# A nanobody against a PemK/MazF family toxin

The surface this nanobody covered was a patch of loops and strands, edged by a helix, on a type II toxin-antitoxin system PemK/MazF family toxin from the Terrabacteria group. It included the target's N-terminus, a short acidic loop and a stretch nearer the C-terminus.

Target sequence: MRGDIHRLRAPQGRRGHEQAGERFAVILQSDDLMLSTVLVAPTSRSALPRSFRPTISIGGERTQVLVEQTSAVAPERLGSLVGHVSREELDGIDGALRLALQLD

Starting nanobody: QVQLVESGGGLVQPGGSLRLSCAASGFTFSKADFYWVRQAPGKGPEWLSHMNGKTGTTKYTDSVKGRFTISRDNAKNTLYLQMNSLKPDDTAVYYCVAGPDYRSYNRYWGQGTQVTVSS

In silico complex, binder last:
Amino acid sequence: MRGDIHRLRAPQGRRGHEQAGERFAVILQSDDLMLSTVLVAPTSRSALPRSFRPTISIGGERTQVLVEQTSAVAPERLGSLVGHVSREELDGIDGALRLALQLD
Amino acid sequence: QVQLVESGGGLVQPGGSLRLSCAASGFTFSKADFYWVRQAPGKGPEWLSHMNGKTGTTKYTDSVKGRFTISRDNAKNTLYLQMNSLKPDDTAVYYCVAGPDYRSYNRYWGQGTQVTVSS
């Protein structure tokens, strides 16, 4: 469901060794879209702050949603449910998407 | 008016089972998204499970995967959480949460039901 937060499985191979922290993704795809992939934005605690990177809370820790890295992922890359964004957080993500994509 | 009423909580021994129910009214049950959320004393809310309203697809948090099962009965407008192999760490107030209209992003919470797992 749009706004759900999942663990994001690392790509296969040794790339997981380069990325020691937990990875999460926020589902952005409209629930009306029945696709074989899922549109998500990844999160990062280490990314530089930007006006198009809204902050959310996961497990009490602040993290940024990287809306400019929105991508389609196979459903198998979505791991366990870890949370759901608040209305205020989702509004921030929507505003960031509009900014990043030059939508009015 | 949206109403969600949880029931089925209580005291249970470790290793036991409980089935929680959430009776829902005031919206189209079969199209809503549902969650189970628990809150232990002094802790923040833990989102345990999600059921997608359109597809019926379910997801679980790691701490309950394999032990808890979310389900629904559209004819009775009732959501369920089957909890097996209960542990003392499962002690919490359990809430059902509904998103009846995903476009409005409104989320409605029940009043909760207490589950206590103690020997």

All structures and binding changes described here were computed by a predictive model, not measured. Numbering is sequential along each chain and follows no antibody scheme. Target residues are labelled as such, and all others belong to the binder.

At the start, all three binding loops (CDRs) met the target. Tyr35 in CDR1 lay against target Met1 and Asp4, Lys54 in CDR2 formed a salt bridge with target Asp32, and CDR3 reached from target Asp31 to target Leu90. In the framework, Trp47 covered target Gly83 and His84, and Asp62 paired with target Arg7. Each variant was built on the running best, initially this design.

## CDR3 and the target's N-terminus

The first variant was Gly99→Val + Asp101→Ser + Arg107→Gln. Gly99 and Asp101 had no lasting contact with the target, while Arg107 leaned on target Met1 and hydrogen-bonded to target His84. The predicted effect on binding was strongly favorable, and this became the running best.

Val99 now rested on target Met1, and Gln107 kept the bond to target His84 while adding one to the backbone of target Val85. Tyr102 and Tyr105 also closed in on target Met1, with Tyr105 gaining target Arg2 and leaving target His84. Lys59 lost a bond to the backbone of target Leu78. Better burial of the greasy methionine probably helped, though no single swap could be credited.

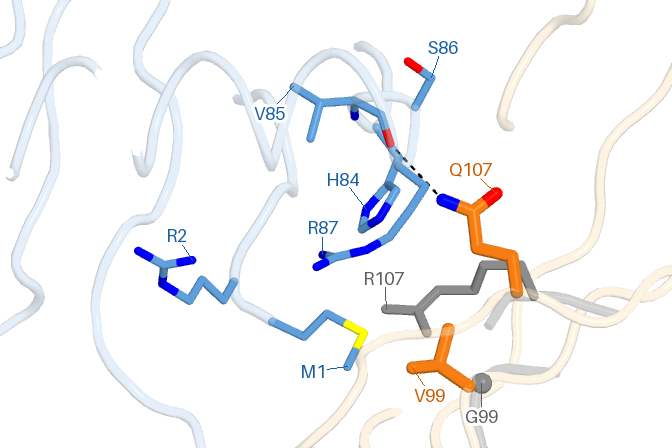
Arg107→Gln and Gly99→Val near target Met1, His84 and Val85, with old side chains gray, new ones orange and target residues blue. Only one of the repeated predictions is pictured each time, with dashes for its possible hydrogen bonds; the text follows the consensus of the predictions, so the two can differ.

## The target's acidic loop

Next came Asn52→Arg + Tyr102→Arg + Asn106→Thr. Asn52 had no regular partner, Tyr102 lay against target Met1 and Asp31, and Asn106 grazed target Arg87. The short version was that binding was predicted to be worse, so the running best stood.

Arg52 formed a salt bridge with target Asp31, Arg102 kept target Asp31 but lost target Met1, and Thr106 still grazed target Arg87. Lys54 lost its bridge to target Asp32, and Tyr105 its bond to the backbone of target Asp31. The new charge pair apparently did not repay those losses.

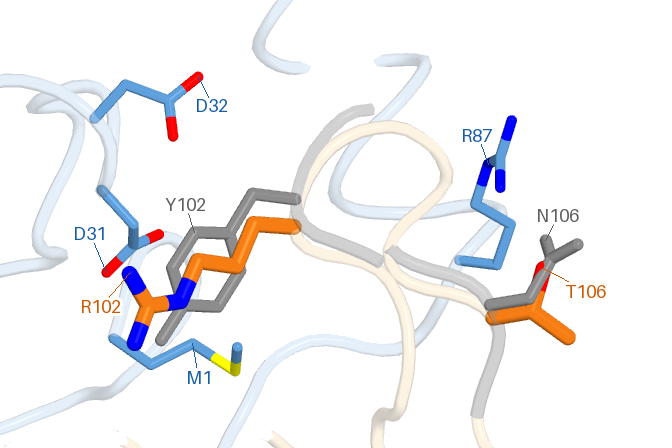
Tyr102→Arg and Asn106→Thr with target Met1, Asp31, Asp32 and Arg87.

## CDR1 against target Asp4 and His84

Tyr35→His + Ser104→Tyr + Asn106→Asp replaced a tyrosine that touched target Met1 and hydrogen-bonded to target Asp4 and His84, along with two residues that brushed target Arg87. In terms of predicted binding, it was a long step backward. The model could not place the binder reliably, so new contacts were unknown. Histidine may have been too short to make both bonds.

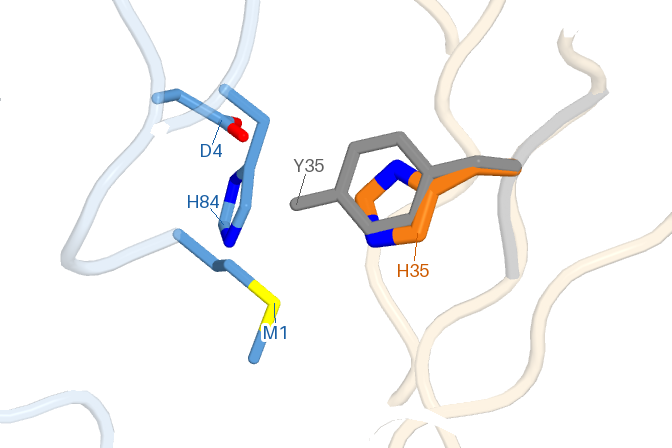
Tyr35→His, overlaid on the earlier pose, with target Met1, Asp4 and His84.

Asp33→Thr + Tyr35→His + Tyr102→Phe changed three residues bordering target Met1. Its computed affinity came out far behind the running best, with no dependable pose. Sharing His35 with the previous variant cast suspicion on that swap without isolating it.

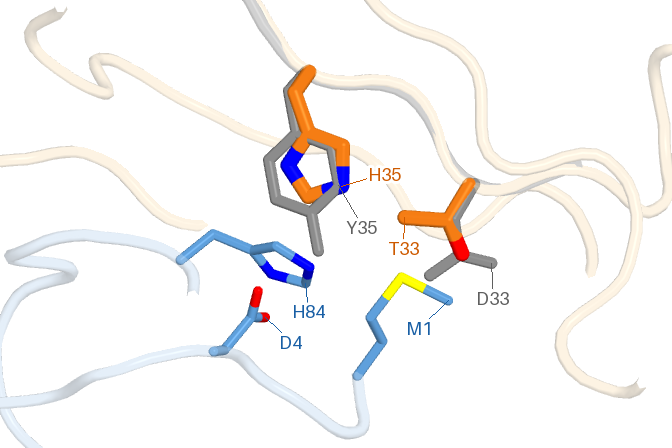
Tyr35→His and Asp33→Thr, overlaid on the earlier pose, with target Met1, Asp4 and His84.

## CDR3 beside target Met1 and Val85

In Asp33→Asn + Val99→Leu + Gln107→Glu, the first two positions had touched target Met1, and Gln107 had bonded to target His84 and Val85. The predicted effect was strongly unfavorable, and the binder's placement was uncertain. Glutamate lacks glutamine's amide hydrogen-bond donor, which could have cost the backbone bond to target Val85.

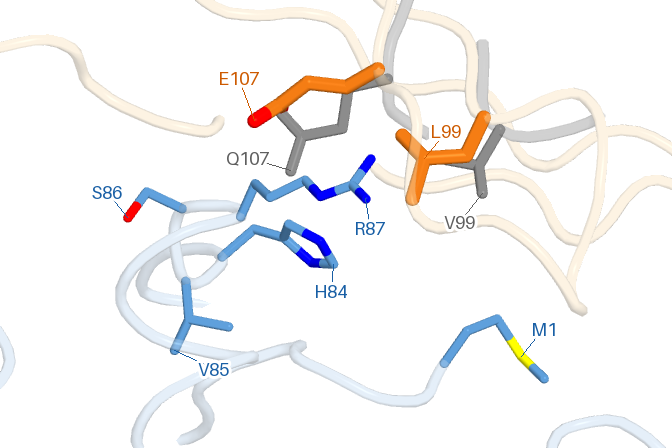
Gln107→Glu and Val99→Leu with target Met1, His84 and Val85.

Val99→Leu + Ser104→Thr + Gln107→Asp revisited two of those positions, plus the serine skimming target Arg87. In short, the prediction was much worse binding, again without a trustworthy pose. Both variants combined Leu99 with an acid at 107, so leucine's shape, the negative charge or both might have been responsible.

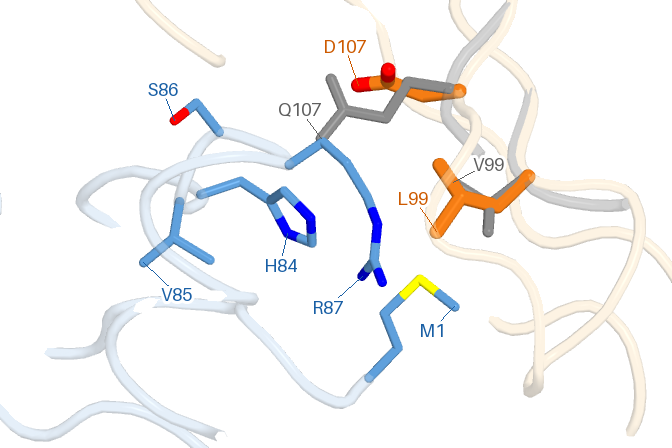
Gln107→Asp and Val99→Leu, overlaid on the earlier pose, with target Met1, His84 and Val85.

## The ring of side chains around target Met1

Asp33→Arg + Tyr35→Arg + Tyr105→Arg altered three neighbors of target Met1. Tyr105 also lay against target Arg2 and Leu90 and bonded to both the side chain and backbone of target Asp31. For modelled binding, this was a large step down, and no convincing complex emerged. Three positive charges probably made poor surroundings for a methionine.

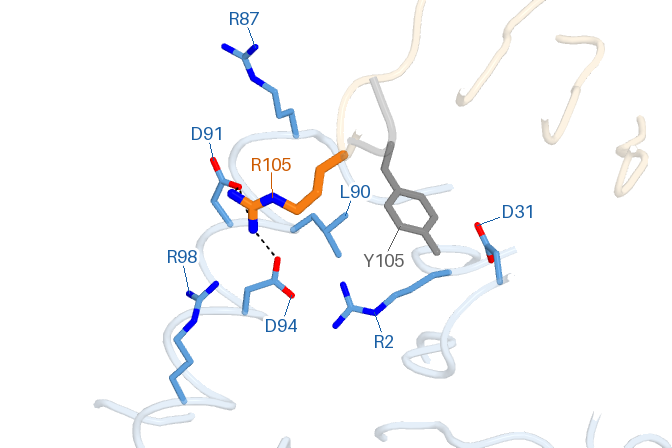
Tyr105→Arg with target Arg2, Asp31, Arg87 and Leu90.

Asp33→Leu + Tyr35→Arg + Lys59→Tyr changed the same CDR1 pair and a lysine resting on target His6. Expected affinity fell far behind the running best, and the pose was unresolved. Arginine could in principle pair with target Asp4, but its flexible chain may have been no substitute for tyrosine's ring.

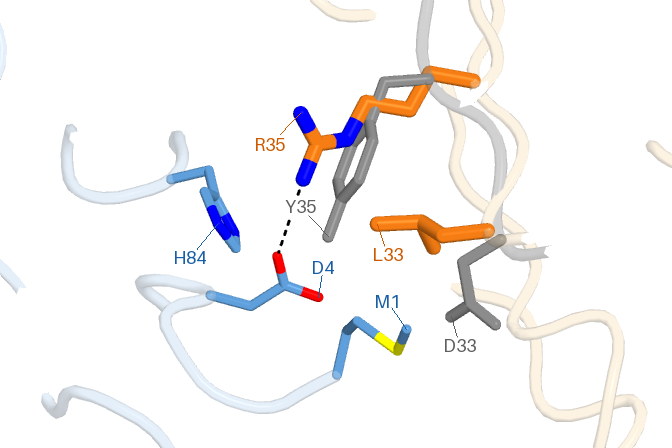
Tyr35→Arg and Asp33→Leu with target Met1, Asp4 and His84.

Before Asp33→Ile + His50→Met + Thr55→Phe, Asp33 sat against target Met1, His50 lightly touched target Met1, Asp4 and Leu81, and Thr55 had no stable contact. The computed effect on binding was strongly unfavorable.

Ile33 and Met50 kept their predecessors' contacts, and Phe55 gained target Met34. However, Tyr102 lost target Met1, and Tyr105 lost its packing and backbone bond with target Asp31. The added hydrophobic groups seemed to have unsettled CDR3, a reminder to look beyond the swapped residues.

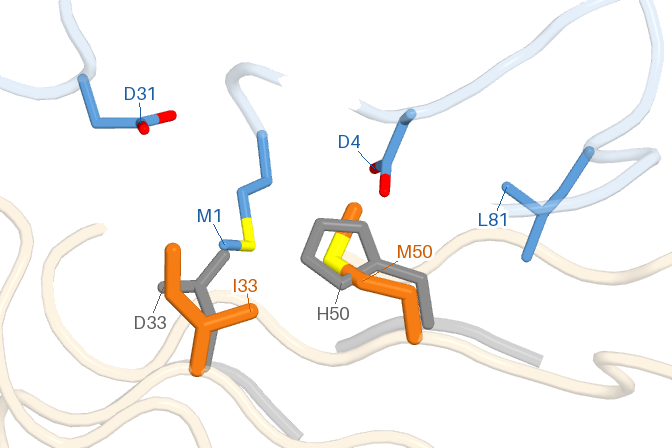
His50→Met and Asp33→Ile with target Met1, Asp4, Asp31 and Leu81.

## The tyrosines of CDR1 and CDR3

Tyr35→Phe + Tyr105→Phe + Asn106→Gly removed the hydroxyls from two tyrosines bonded to target Asp4, His84 and Asp31, and a side chain grazing target Arg87. Put briefly, much weaker binding was predicted, with no reliable placement. Since both rings remained, the hydroxyls may have mattered, although glycine could also have loosened the loop.

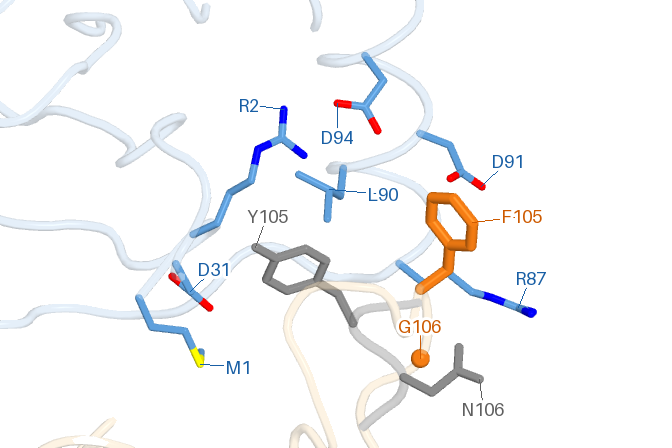
Tyr105→Phe and Asn106→Gly with target Met1, Arg2, Asp31, Arg87 and Leu90.

Tyr35→Phe + Lys59→Ser + Tyr105→Asp changed the same tyrosines and the lysine on target His6. In predicted binding, it was a major retreat from the running best, and the geometry stayed uncertain. Besides the lost hydroxyls and ring, repulsion between Asp105 and target Asp31 was a possible cause.

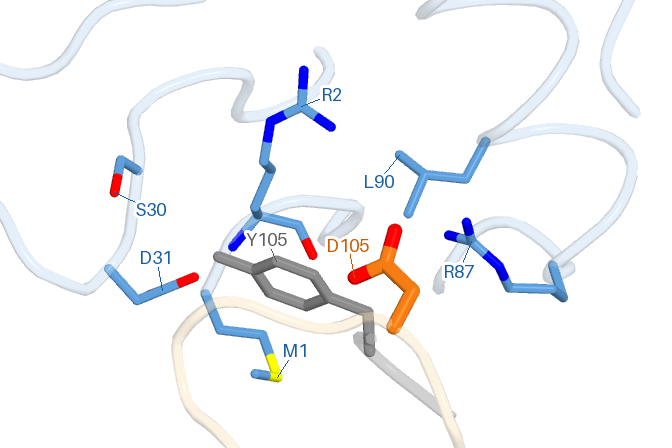
Tyr105→Asp, overlaid on the earlier pose, with target Met1, Arg2, Asp31 and Leu90.

Tyr35→Glu + Val99→Thr + Tyr105→Ser replaced three side chains pressed against target Met1. Modelled affinity came out far behind, without a credible pose. The more polar replacements probably covered the methionine poorly, and Glu35 would have faced a like charge in target Asp4.

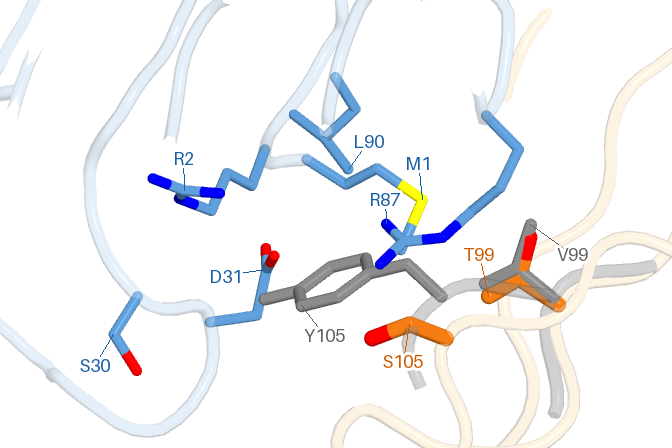
Tyr105→Ser and Val99→Thr, overlaid on the earlier pose, with target Met1, Arg2, Asp31 and Leu90.

Tyr35→Lys + Tyr102→Phe + Tyr105→His exchanged all three tyrosines around target Met1, two of which also met target Asp31. The expected effect on binding was strongly unfavorable, and the model settled on no clear arrangement. Keeping rings at 102 and 105 and offering a lysine to target Asp4 apparently could not reproduce the tyrosines' fit.

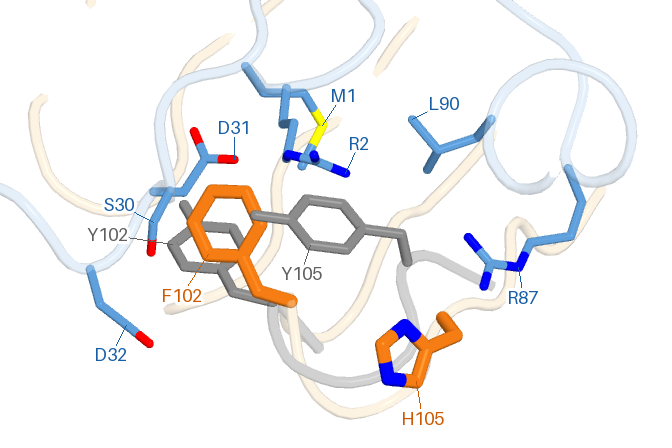
Tyr105→His and Tyr102→Phe, overlaid on the earlier pose, with target Met1, Arg2, Asp31 and Asp32.

## Where CDR1 meets CDR2

Tyr35→Thr + His50→Trp + Lys54→Asp involved the tyrosine bonded to target Asp4 and His84, the lightly engaged histidine, and a lysine holding target Asp32 and the backbone of target Asp31. The short version was far worse predicted binding.

The binder adopted a different pose. Trp50 lay on target Pro49, Arg50 and Ser51, Thr35 skimmed target Leu48 and Pro49, and Asp54 had no steady partner. Losing the tyrosine, adding bulk and reversing a charge beside the acidic loop could each have disfavored the original site.

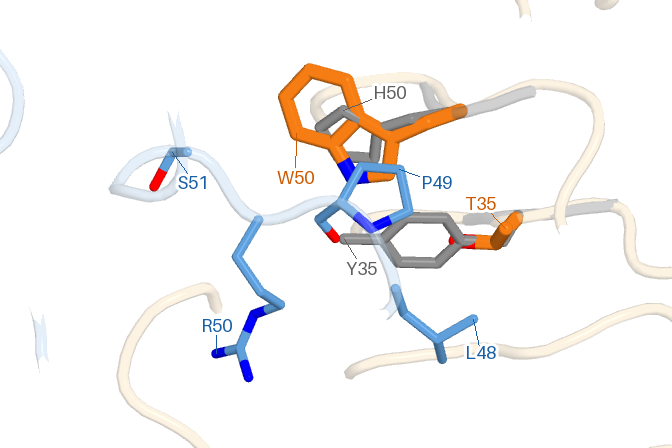
His50→Trp and Tyr35→Thr, with the old binder overlaid on the new pose, beside target Leu48, Pro49, Arg50 and Ser51.

## Positions facing target Met1 and Arg87

In Val99→Ile + Pro100→Ile + Ser104→Thr, the valine had rested on target Met1, the proline had no consistent contact, and the serine had brushed target Arg87. In terms of predicted binding, this was an improvement, and it became the running best.

Ile99 still touched target Met1, Ile100 found no steady partner, and Thr104 still brushed target Arg87, so the contacts did not explain the gain. Isoleucine may have filled the space better while keeping valine's branching near the backbone, or removing proline may have relaxed the loop.

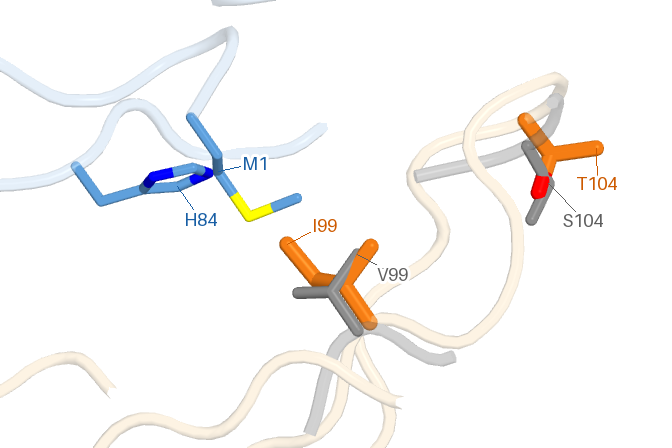
Val99→Ile and Ser104→Thr with target Met1 and His84.

Asp33→Tyr + Tyr35→Pro + Asn106→Ser was made on that design, where Asp33 touched target Met1, Tyr35 held target Asp4 and His84, and Asn106 hydrogen-bonded to target Arg87. Its predicted affinity came out far behind the running best, with no secure pose. Proline could not supply tyrosine's hydrogen bonds and may also have distorted the backbone.

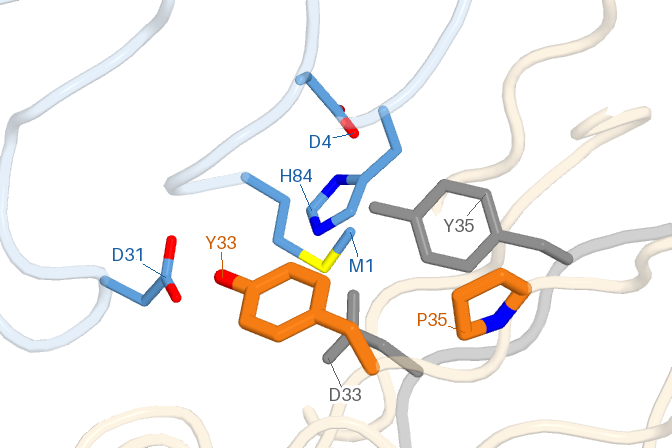
Tyr35→Pro and Asp33→Tyr with target Met1, Asp4, Asp31 and His84.

## The whole interface

The overall best design carried Gly99→Ile + Pro100→Ile + Asp101→Ser + Ser104→Thr + Arg107→Gln, all in CDR3. It was predicted to bind far better than the start, with a confidently modelled interface.

Final nanobody: QVQLVESGGGLVQPGGSLRLSCAASGFTFSKADFYWVRQAPGKGPEWLSHMNGKTGTTKYTDSVKGRFTISRDNAKNTLYLQMNSLKPDDTAVYYCVAIISYRTYNQYWGQGTQVTVSS

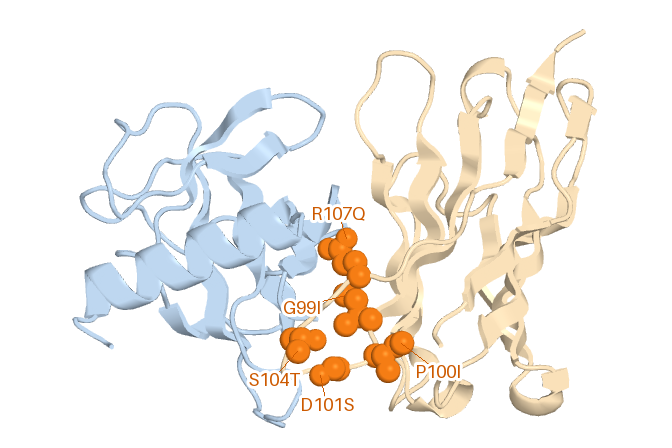
The final complex, with the target pale blue, the binder pale orange and side chains that differ from the start as orange spheres.

The predictions favored a binder that enclosed target Met1 and hydrogen-bonded to the polar groups around it. That meant valine or isoleucine at 99, tyrosine at 35 for target Asp4 and His84, tyrosines at 102 and 105 between target Met1 and Asp31, and neutral glutamine at 107 for the backbone of target Val85. Lys54 supplied a positive charge for target Asp32, while the framework contacts of Trp47 and Asp62 persisted but were never tested.

The predictions disfavored every variant that replaced Asp33, Tyr35, His50, Tyr102 or Tyr105, as well as Leu99 paired with an acid at 107. Because swaps came in groups, and Tyr105 never changed without Tyr35, these preferences remained inferences. On balance, the predictions favored keeping the tyrosines, avoiding new charges around target Met1, and refining the neighboring CDR3 positions with uncharged side chains.